Interviewer: The starting design is a 63-residue minibinder against a DUF317 domain-containing protein.

Starting design: MTAAARRVRELVEVVRDFVAEGGPDPGYNLSPRQKRILRNLLRQVPDEEREDAEYLERAIRRR

Target: MDLESQLRLKQDVPEVGEFLSSISGSLVHRDTDSKGLYWAAIPSASSTSRPFIARIAWTAYPHAAPSVLFADEVGGATTDPESWPAAPGYRAPNDICKPFTAEGQALHSEWRTGPHAWRSAGNPFLHVVETICGDLARADGRRAA

Predicted structure:
Amino acid sequence: MDLESQLRLKQDVPEVGEFLSSISGSLVHRDTDSKGLYWAAIPSASSTSRPFIARIAWTAYPHAAPSVLFADEVGGATTDPESWPAAPGYRAPNDICKPFTAEGQALHSEWRTGPHAWRSAGNPFLHVVETICGDLARADGRRAA
Amino acid sequence: MTAAARRVRELVEVVRDFVAEGGPDPGYNLSPRQKRILRNLLRQVPDEEREDAEYLERAIRRR
């Protein structure tokens, strides 16, 4: 990861952590994680269900959308559909086909311009996390499997 | 320590690690926009807490 990405990401991360903490979640980056790899723990709408763990991987921040997958735990595998929400565009366990993800942008070359283009203004990390949280709230705790 | 000074220290750690890992000169490898963002933050650091801020100012200066 280039220096500009690392510096900009370091500046934006505290606000993301504060947002997640405000909803009883957390943002995790382990010492063994690559410099762009973060794990967002987001409480399920079902109080008896384990949290959703979003694996968010940046390669060029803020210029490219992140890879977003759902893991069974922090640092865990993303291949279990039970870790994924049942939400439009969330194609468990493969990818999230949305404008805010690298996977969605790669699948939709028409999104390179126009209203679905990747937006790098403000705090893009926070925007991604807020969007995921909104989608999870709409899913109301339902899982893909 | 003030919030600005703590934030600058964290950024200095990123720069030091990048250089220690053999990364290229920060002054040649940061955009003008990123340098402006950093300079704005550096202006918020109090005079008595300037050690890390002075390092970062030198590190991002081209020439």
């Amino acid at each position: 990861m280039d220096l500009e990405s690392q510096l900009r990401l370091k500046q934006d991360v505290p606000e993301v952590g504060e947002f997640l903490s405000s909803i009883s979640g957390s943002l995790v980056h382990r010492d063994t994680d690559s410099k762009g790899l973060y794990w967002a723990a987001i409480p399920s709408a079902s109080s008896t269900s384990r949290p959703f763990i979003a694996r968010i991987a940046w390669t060029a921040y803020p210029h490219a959308a992140p890879s977003v997958l759902f893991a069974d735990e922090v640092g865990g595998a993303t291949t279990d559909p039970e870790s994924w929400p049942a939400a439009p565009g969330y194609r468990a366990p493969n990818d999230i086909c949305k404008p805010f993800t690298a996977e969605g942008q790669a699948l939709h070359s028409e999104w390179r311009t126009g209203p679905h283009a990747w937006r790098s203004a403000g705090n893009p990390f926070l925007h991604v996390v807020e969007t995921i949280c909104g989608d999870l709230a709409r899913a109301d705790g339902r899982r893909a499997a | 320590m003030t919030a600005a000074a703590r934030r600058v220290r964290e950024l200095v750690e990123v720069v030091r690690d990048f250089v220690a890992e053999g990364g290229p000169d920060p002054g040649y490898n940061l955009s003008p926009r990123q340098k402006r963002i950093l300079r704005n933050l550096l202006r918020q650091v109090p005079d008595e807490e300037r050690e890390d801020a002075e390092y970062l100012e030198r590190a991002i200066r081209r020439r």

How does the binder sit?

Designer: Its first helix lays E10, L11, V14, V15 and F18 along a helical patch formed by target L3, Q6, L7, K10 and Q11, while binder E21 forms a salt bridge with target K35. In the following loop, P26 covers target L3, L30 rests against target L3, E4 and L7, and S31 hydrogen bonds to target E4. From the binder's second helix, Q34 leans on target E4 and hydrogen bonds to target Q11. These structures and all binding outcomes are computed, not measured. Each substitution is made in the template, meaning the best binder so far.

Interviewer: Which way does binding move with V14D+P26K?

Designer: V14 lies against target Q6, L7 and K10, and P26 against target L3. Predicted binding deteriorates sharply, and no reliable pose emerges. Charges probably suit these nonpolar contacts poorly, though either substitution could be responsible.

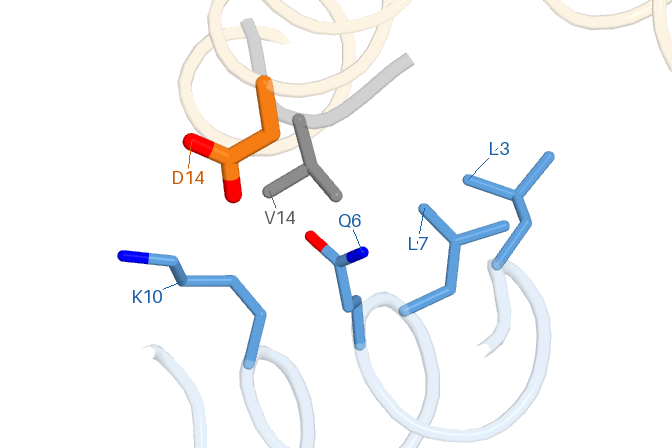
V14D is overlaid on the template's pose near target L3, Q6, L7 and K10, with the old side chain gray, the new one orange and target residues blue. Here and below, any dashes link polar atoms that lie close in one sampled model; the text counts only contacts that most of the models share.

Interviewer: Would you expect P26S alone to destabilise the complex?

Designer: This replaces the ring covering target L3. Yes, the complex is predicted to be greatly destabilised, with the binder's placement uncertain. Proline may both stiffen the loop and supply a nonpolar surface that serine lacks.

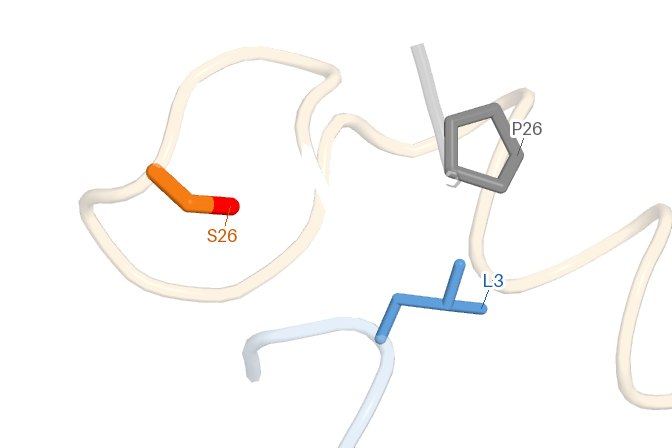
P26S is overlaid on the template's pose beside target L3.

Interviewer: Is binding worse or better with D17E+Q34H?

Designer: D17 has no consistent partner, while Q34 meets target E4 and Q11. Binding is predicted to be far worse, with no dependable pose. Histidine may not reproduce glutamine's hydrogen-bonding geometry, but D17E could also contribute.

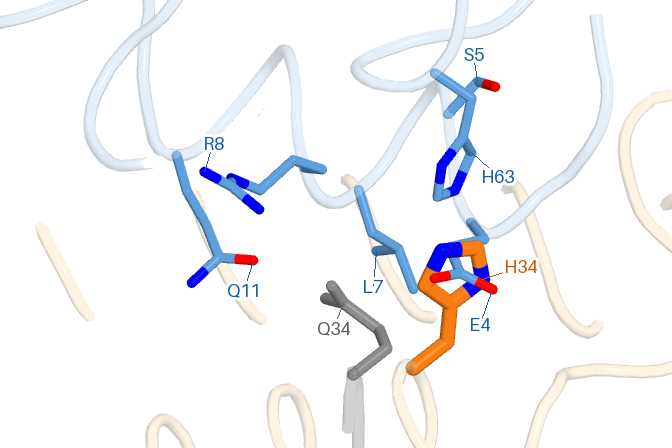
Q34H is overlaid on the template's pose near target E4, L7, R8 and Q11.

Interviewer: How would you describe the impact of R7M+N29L?

Designer: Neither R7, in the first helix, nor N29, in the loop, holds a steady target contact. The predicted impact is positive, and this design becomes the template. M7 settles against target K10, Q11 and P14, while L29 grazes target E4. Methionine plausibly extends the nonpolar packing and removes a positive charge near target K10, although neither substitution is tested alone.

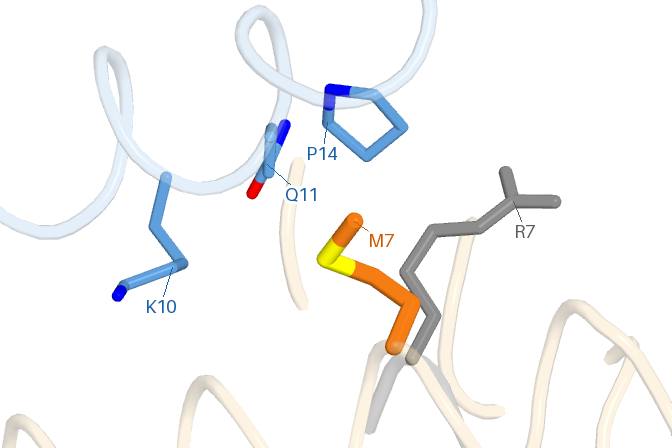
R7M is shown with target K10, Q11 and P14.

Interviewer: In which direction does E21Y+L38S take binding?

Designer: E21 pairs with target K35, and L38, in the second helix, brushes target L7 and Q11. Modelled binding deteriorates greatly, leaving no trustworthy pose. Tyrosine cannot keep the salt bridge, and serine removes nonpolar bulk; either might matter.

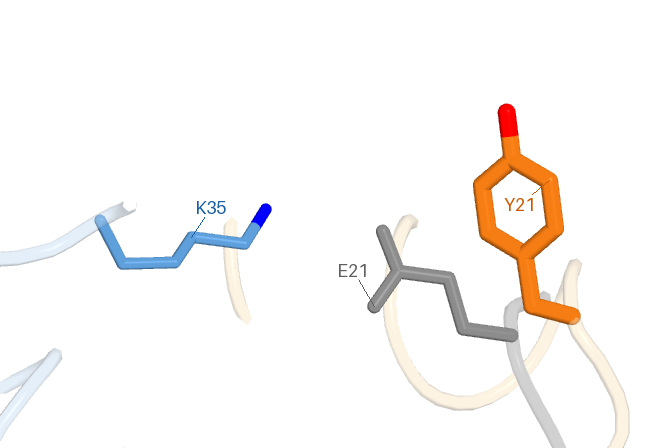
E21Y is overlaid on the template's pose beside target K35.

Interviewer: Would A53K destabilise the complex?

Designer: A53 sits in the third helix, without a regular target partner. Yes, strong destabilisation is predicted. K53 has no such partner either, so the contacts don't explain it.

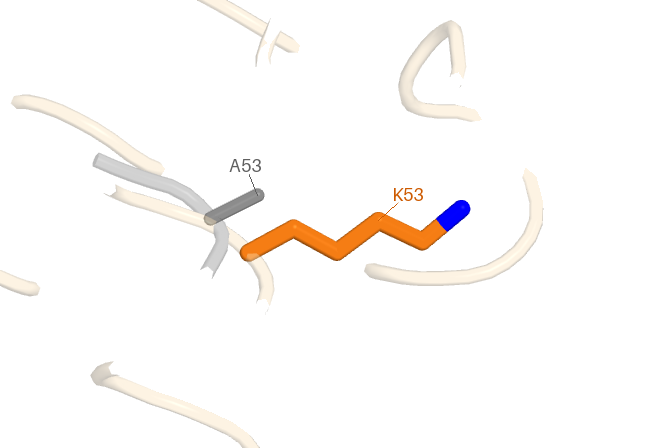
A53K is shown with no target residue near enough to draw.

Interviewer: Is binding better or worse with F18E+I37E?

Designer: F18 rests on target L3, and I37, in the second helix, just reaches target Q11. Far worse, the prediction says, and the pose is unresolved. Both positions trade a hydrophobic side chain for an acid, which would probably be a poor neighbour for target L3.

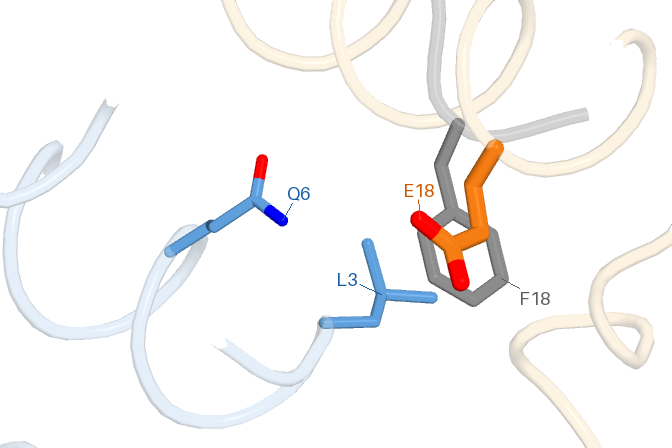
F18E is shown with target L3 and Q6.

Interviewer: What impact does F18I have?

Designer: This changes only the ring lying on target L3. The expected impact is strongly negative, with no convincing pose. Isoleucine is also hydrophobic, so phenylalanine's reach or flat shape seems to matter.

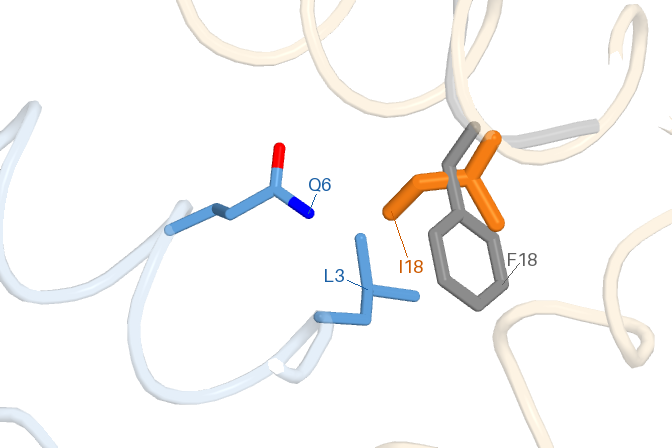
F18I is overlaid on the template's pose near target L3 and Q6.

Interviewer: Does binding shift either way with E21A+I37V?

Designer: E21 supplies the salt bridge to target K35, and I37 skims target Q11. Predicted binding deteriorates steeply. V37 keeps its light touch, but A21 has no lasting contact. The lost charge pair is the likelier cause, though it isn't isolated.

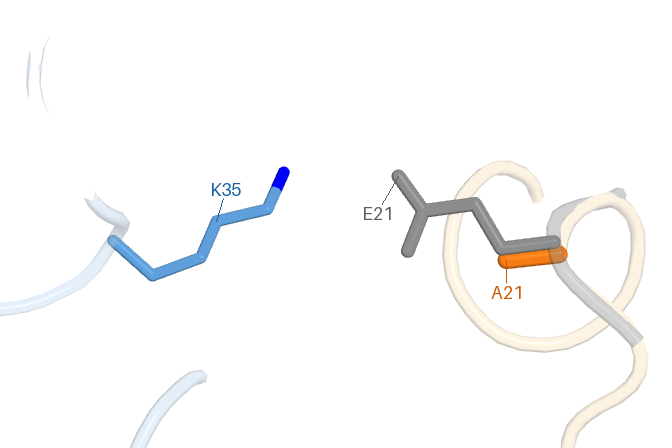
E21A is shown with target K35.

Interviewer: Would you expect F18Y+P26K to make the complex less stable?

Designer: Both original residues press on target L3. Yes, it is predicted to be much less stable, with no well-defined pose. Adding a hydroxyl and a charge around that leucine probably hurts, and the earlier P26S result suggests that losing proline could suffice.

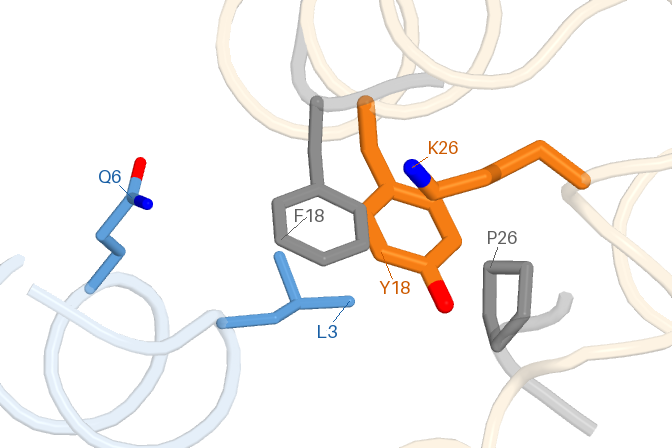
F18Y+P26K is shown with target L3 and Q6.

Interviewer: Is binding worse or better with V14L+F18M?

Designer: V14 fits among target Q6, L7 and K10, with F18 on target L3. Computed binding is much worse, and the binder cannot be placed reliably. Both replacements are hydrophobic, which suggests that shape matters at one or both positions.

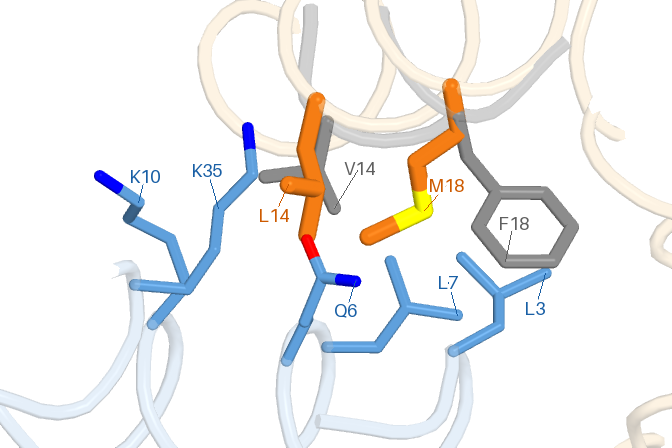
V14L+F18M is overlaid on the template's pose near target L3, Q6, L7, K10 and K35.

Interviewer: How would you describe the effect of L30T?

Designer: L30 lies against target L3, E4 and L7. The predicted effect is positive, so L30T joins R7M+N29L in the template. T30 touches those same residues only lightly, so added contact doesn't explain the gain. A smaller side chain may let the loop sit more comfortably.

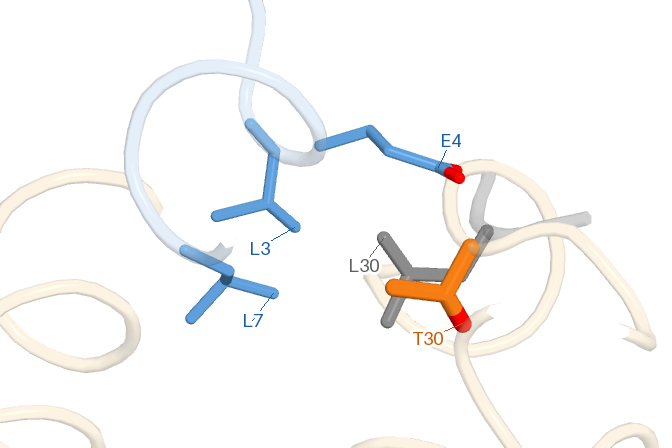
L30T is shown with target L3, E4 and L7.

Interviewer: Which way does binding go with T30V?

Designer: T30 brushes target L3, E4 and L7. Predicted binding shows essentially no change, and the template keeps threonine. V30 makes the same light contacts, although binder L11 loses its packing against target K10. Valine has a similar shape without the hydroxyl, so compactness probably counts for more than polarity here.

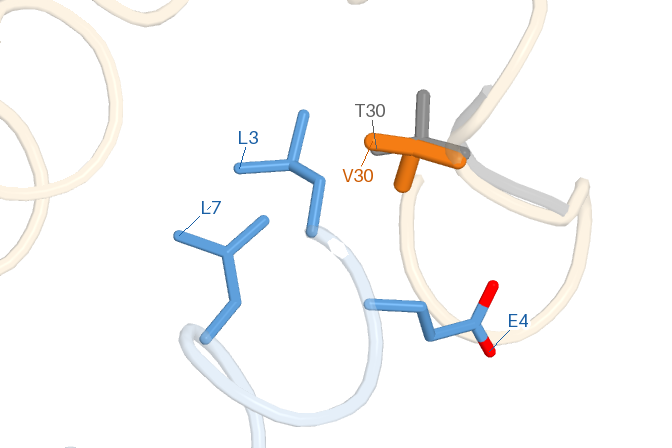
T30V is shown with target L3, E4 and L7.

Interviewer: Would D17E+P26K destabilise the complex?

Designer: In this template, D17 grazes target K35, and P26 still covers target L3. Yes, severe destabilisation is predicted, with no credible pose. That fits the other proline replacements, but the role of D17E remains unresolved.

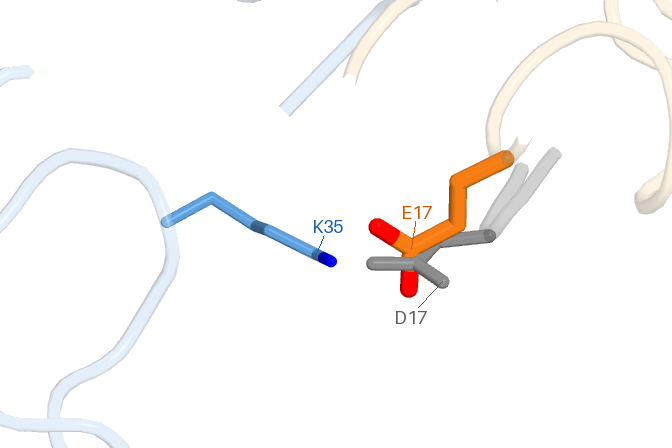
D17E is overlaid on the template's pose beside target K35.

Interviewer: With Y55F, is binding to the target worse or better?

Designer: Y55 belongs to the third helix and has no persistent target contact. Binding is expected to be far worse, and the pose becomes uncertain. The interface offers no explanation; a role for the hydroxyl in the binder's own fold is only a guess.

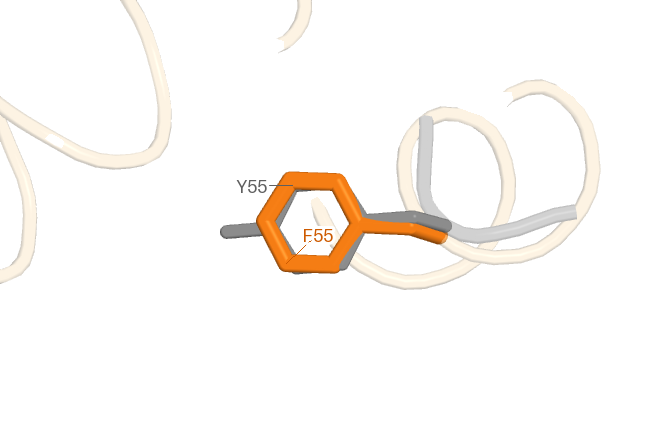
Y55F is overlaid on the template's pose, with no target residue close enough to draw.

Interviewer: What is the impact of S31H+Q34N?

Designer: S31 holds target E4 through hydrogen bonds, including a backbone bond, and Q34 now rests against target E4 and R8. The modelled impact is heavily negative, without a reliable pose. Histidine may crowd target E4, or the shorter asparagine may fall short of its partners.

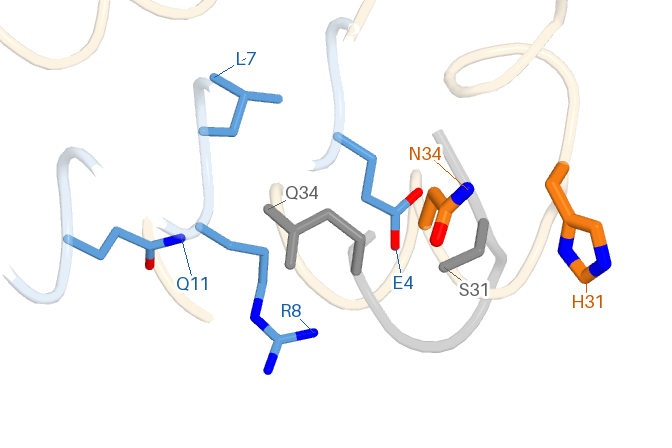
S31H+Q34N is overlaid on the template's pose near target E4, L7, R8 and Q11.

Interviewer: What direction does binding take with L38T?

Designer: L38 makes glancing contact with target L7 and Q11. Predicted binding deteriorates sharply. T38 has no steady target contact, although binder Q34 regains a hydrogen bond to target Q11. Leucine may support the second helix better than a small polar residue, which would also fit the design containing L38S.

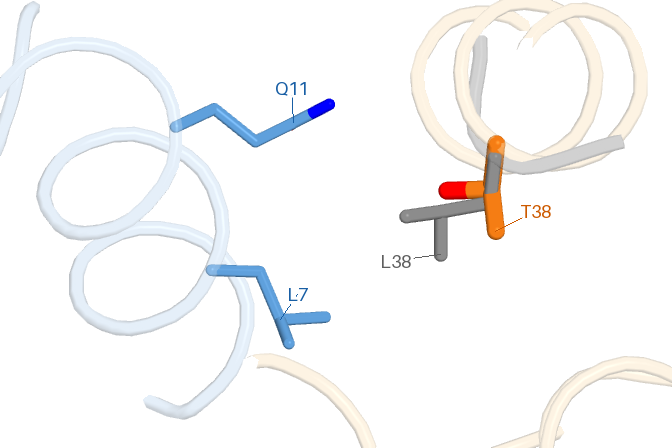
L38T is shown with target L7 and Q11.

Interviewer: Would you expect Q34N alone to destabilise the complex?

Designer: Q34 lies across target E4 and R8. Yes, a large loss of stability is predicted, and no clear pose remains. Asparagine keeps the amide but is one carbon shorter, so glutamine's reach and flexibility probably matter, consistent with the design containing Q34H.

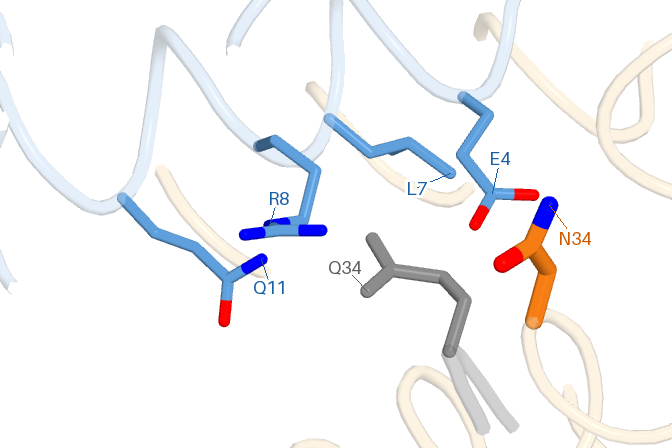
Q34N is overlaid on the template's pose near target E4, L7, R8 and Q11.

Interviewer: Which design comes out best overall?

Designer: R7M+N29L+L30T, which has a confidently modelled interface and is predicted to bind far better than the start.

Its sequence is: MTAAARMVRELVEVVRDFVAEGGPDPGYLTSPRQKRILRNLLRQVPDEEREDAEYLERAIRRR

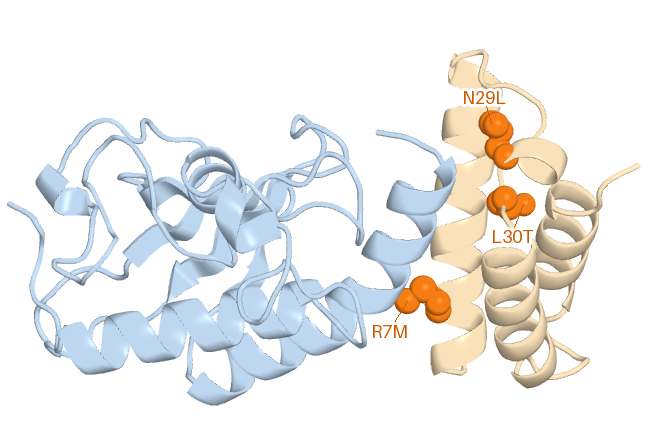
The whole final complex shows the target in pale blue and the binder in pale orange, with side chains that differ from the start as orange spheres.

Interviewer: What does this target want from a binder?

Designer: The predictions favor closely fitted nonpolar side chains along its helical patch: binder F18 and P26 around target L3, V14 against target Q6, L7 and K10, and L11 against target L7, K10 and Q11. Binder M7, introduced together with L29, extends that surface to target P14. Polar partners complete the interface, with acidic E21 facing target K35, small S31 hydrogen bonding to target E4, and Q34 reaching target E4 and R8. The predictions also favor compact threonine or valine at binder position 30 and leucine at 38.

They argue against putting charges into the nonpolar patch, replacing binder P26 or F18, shortening Q34 and, less certainly, giving up the salt bridge. Even binder A53 and Y55, with no steady target contact, are predicted to be better kept than changed to lysine and phenylalanine, respectively.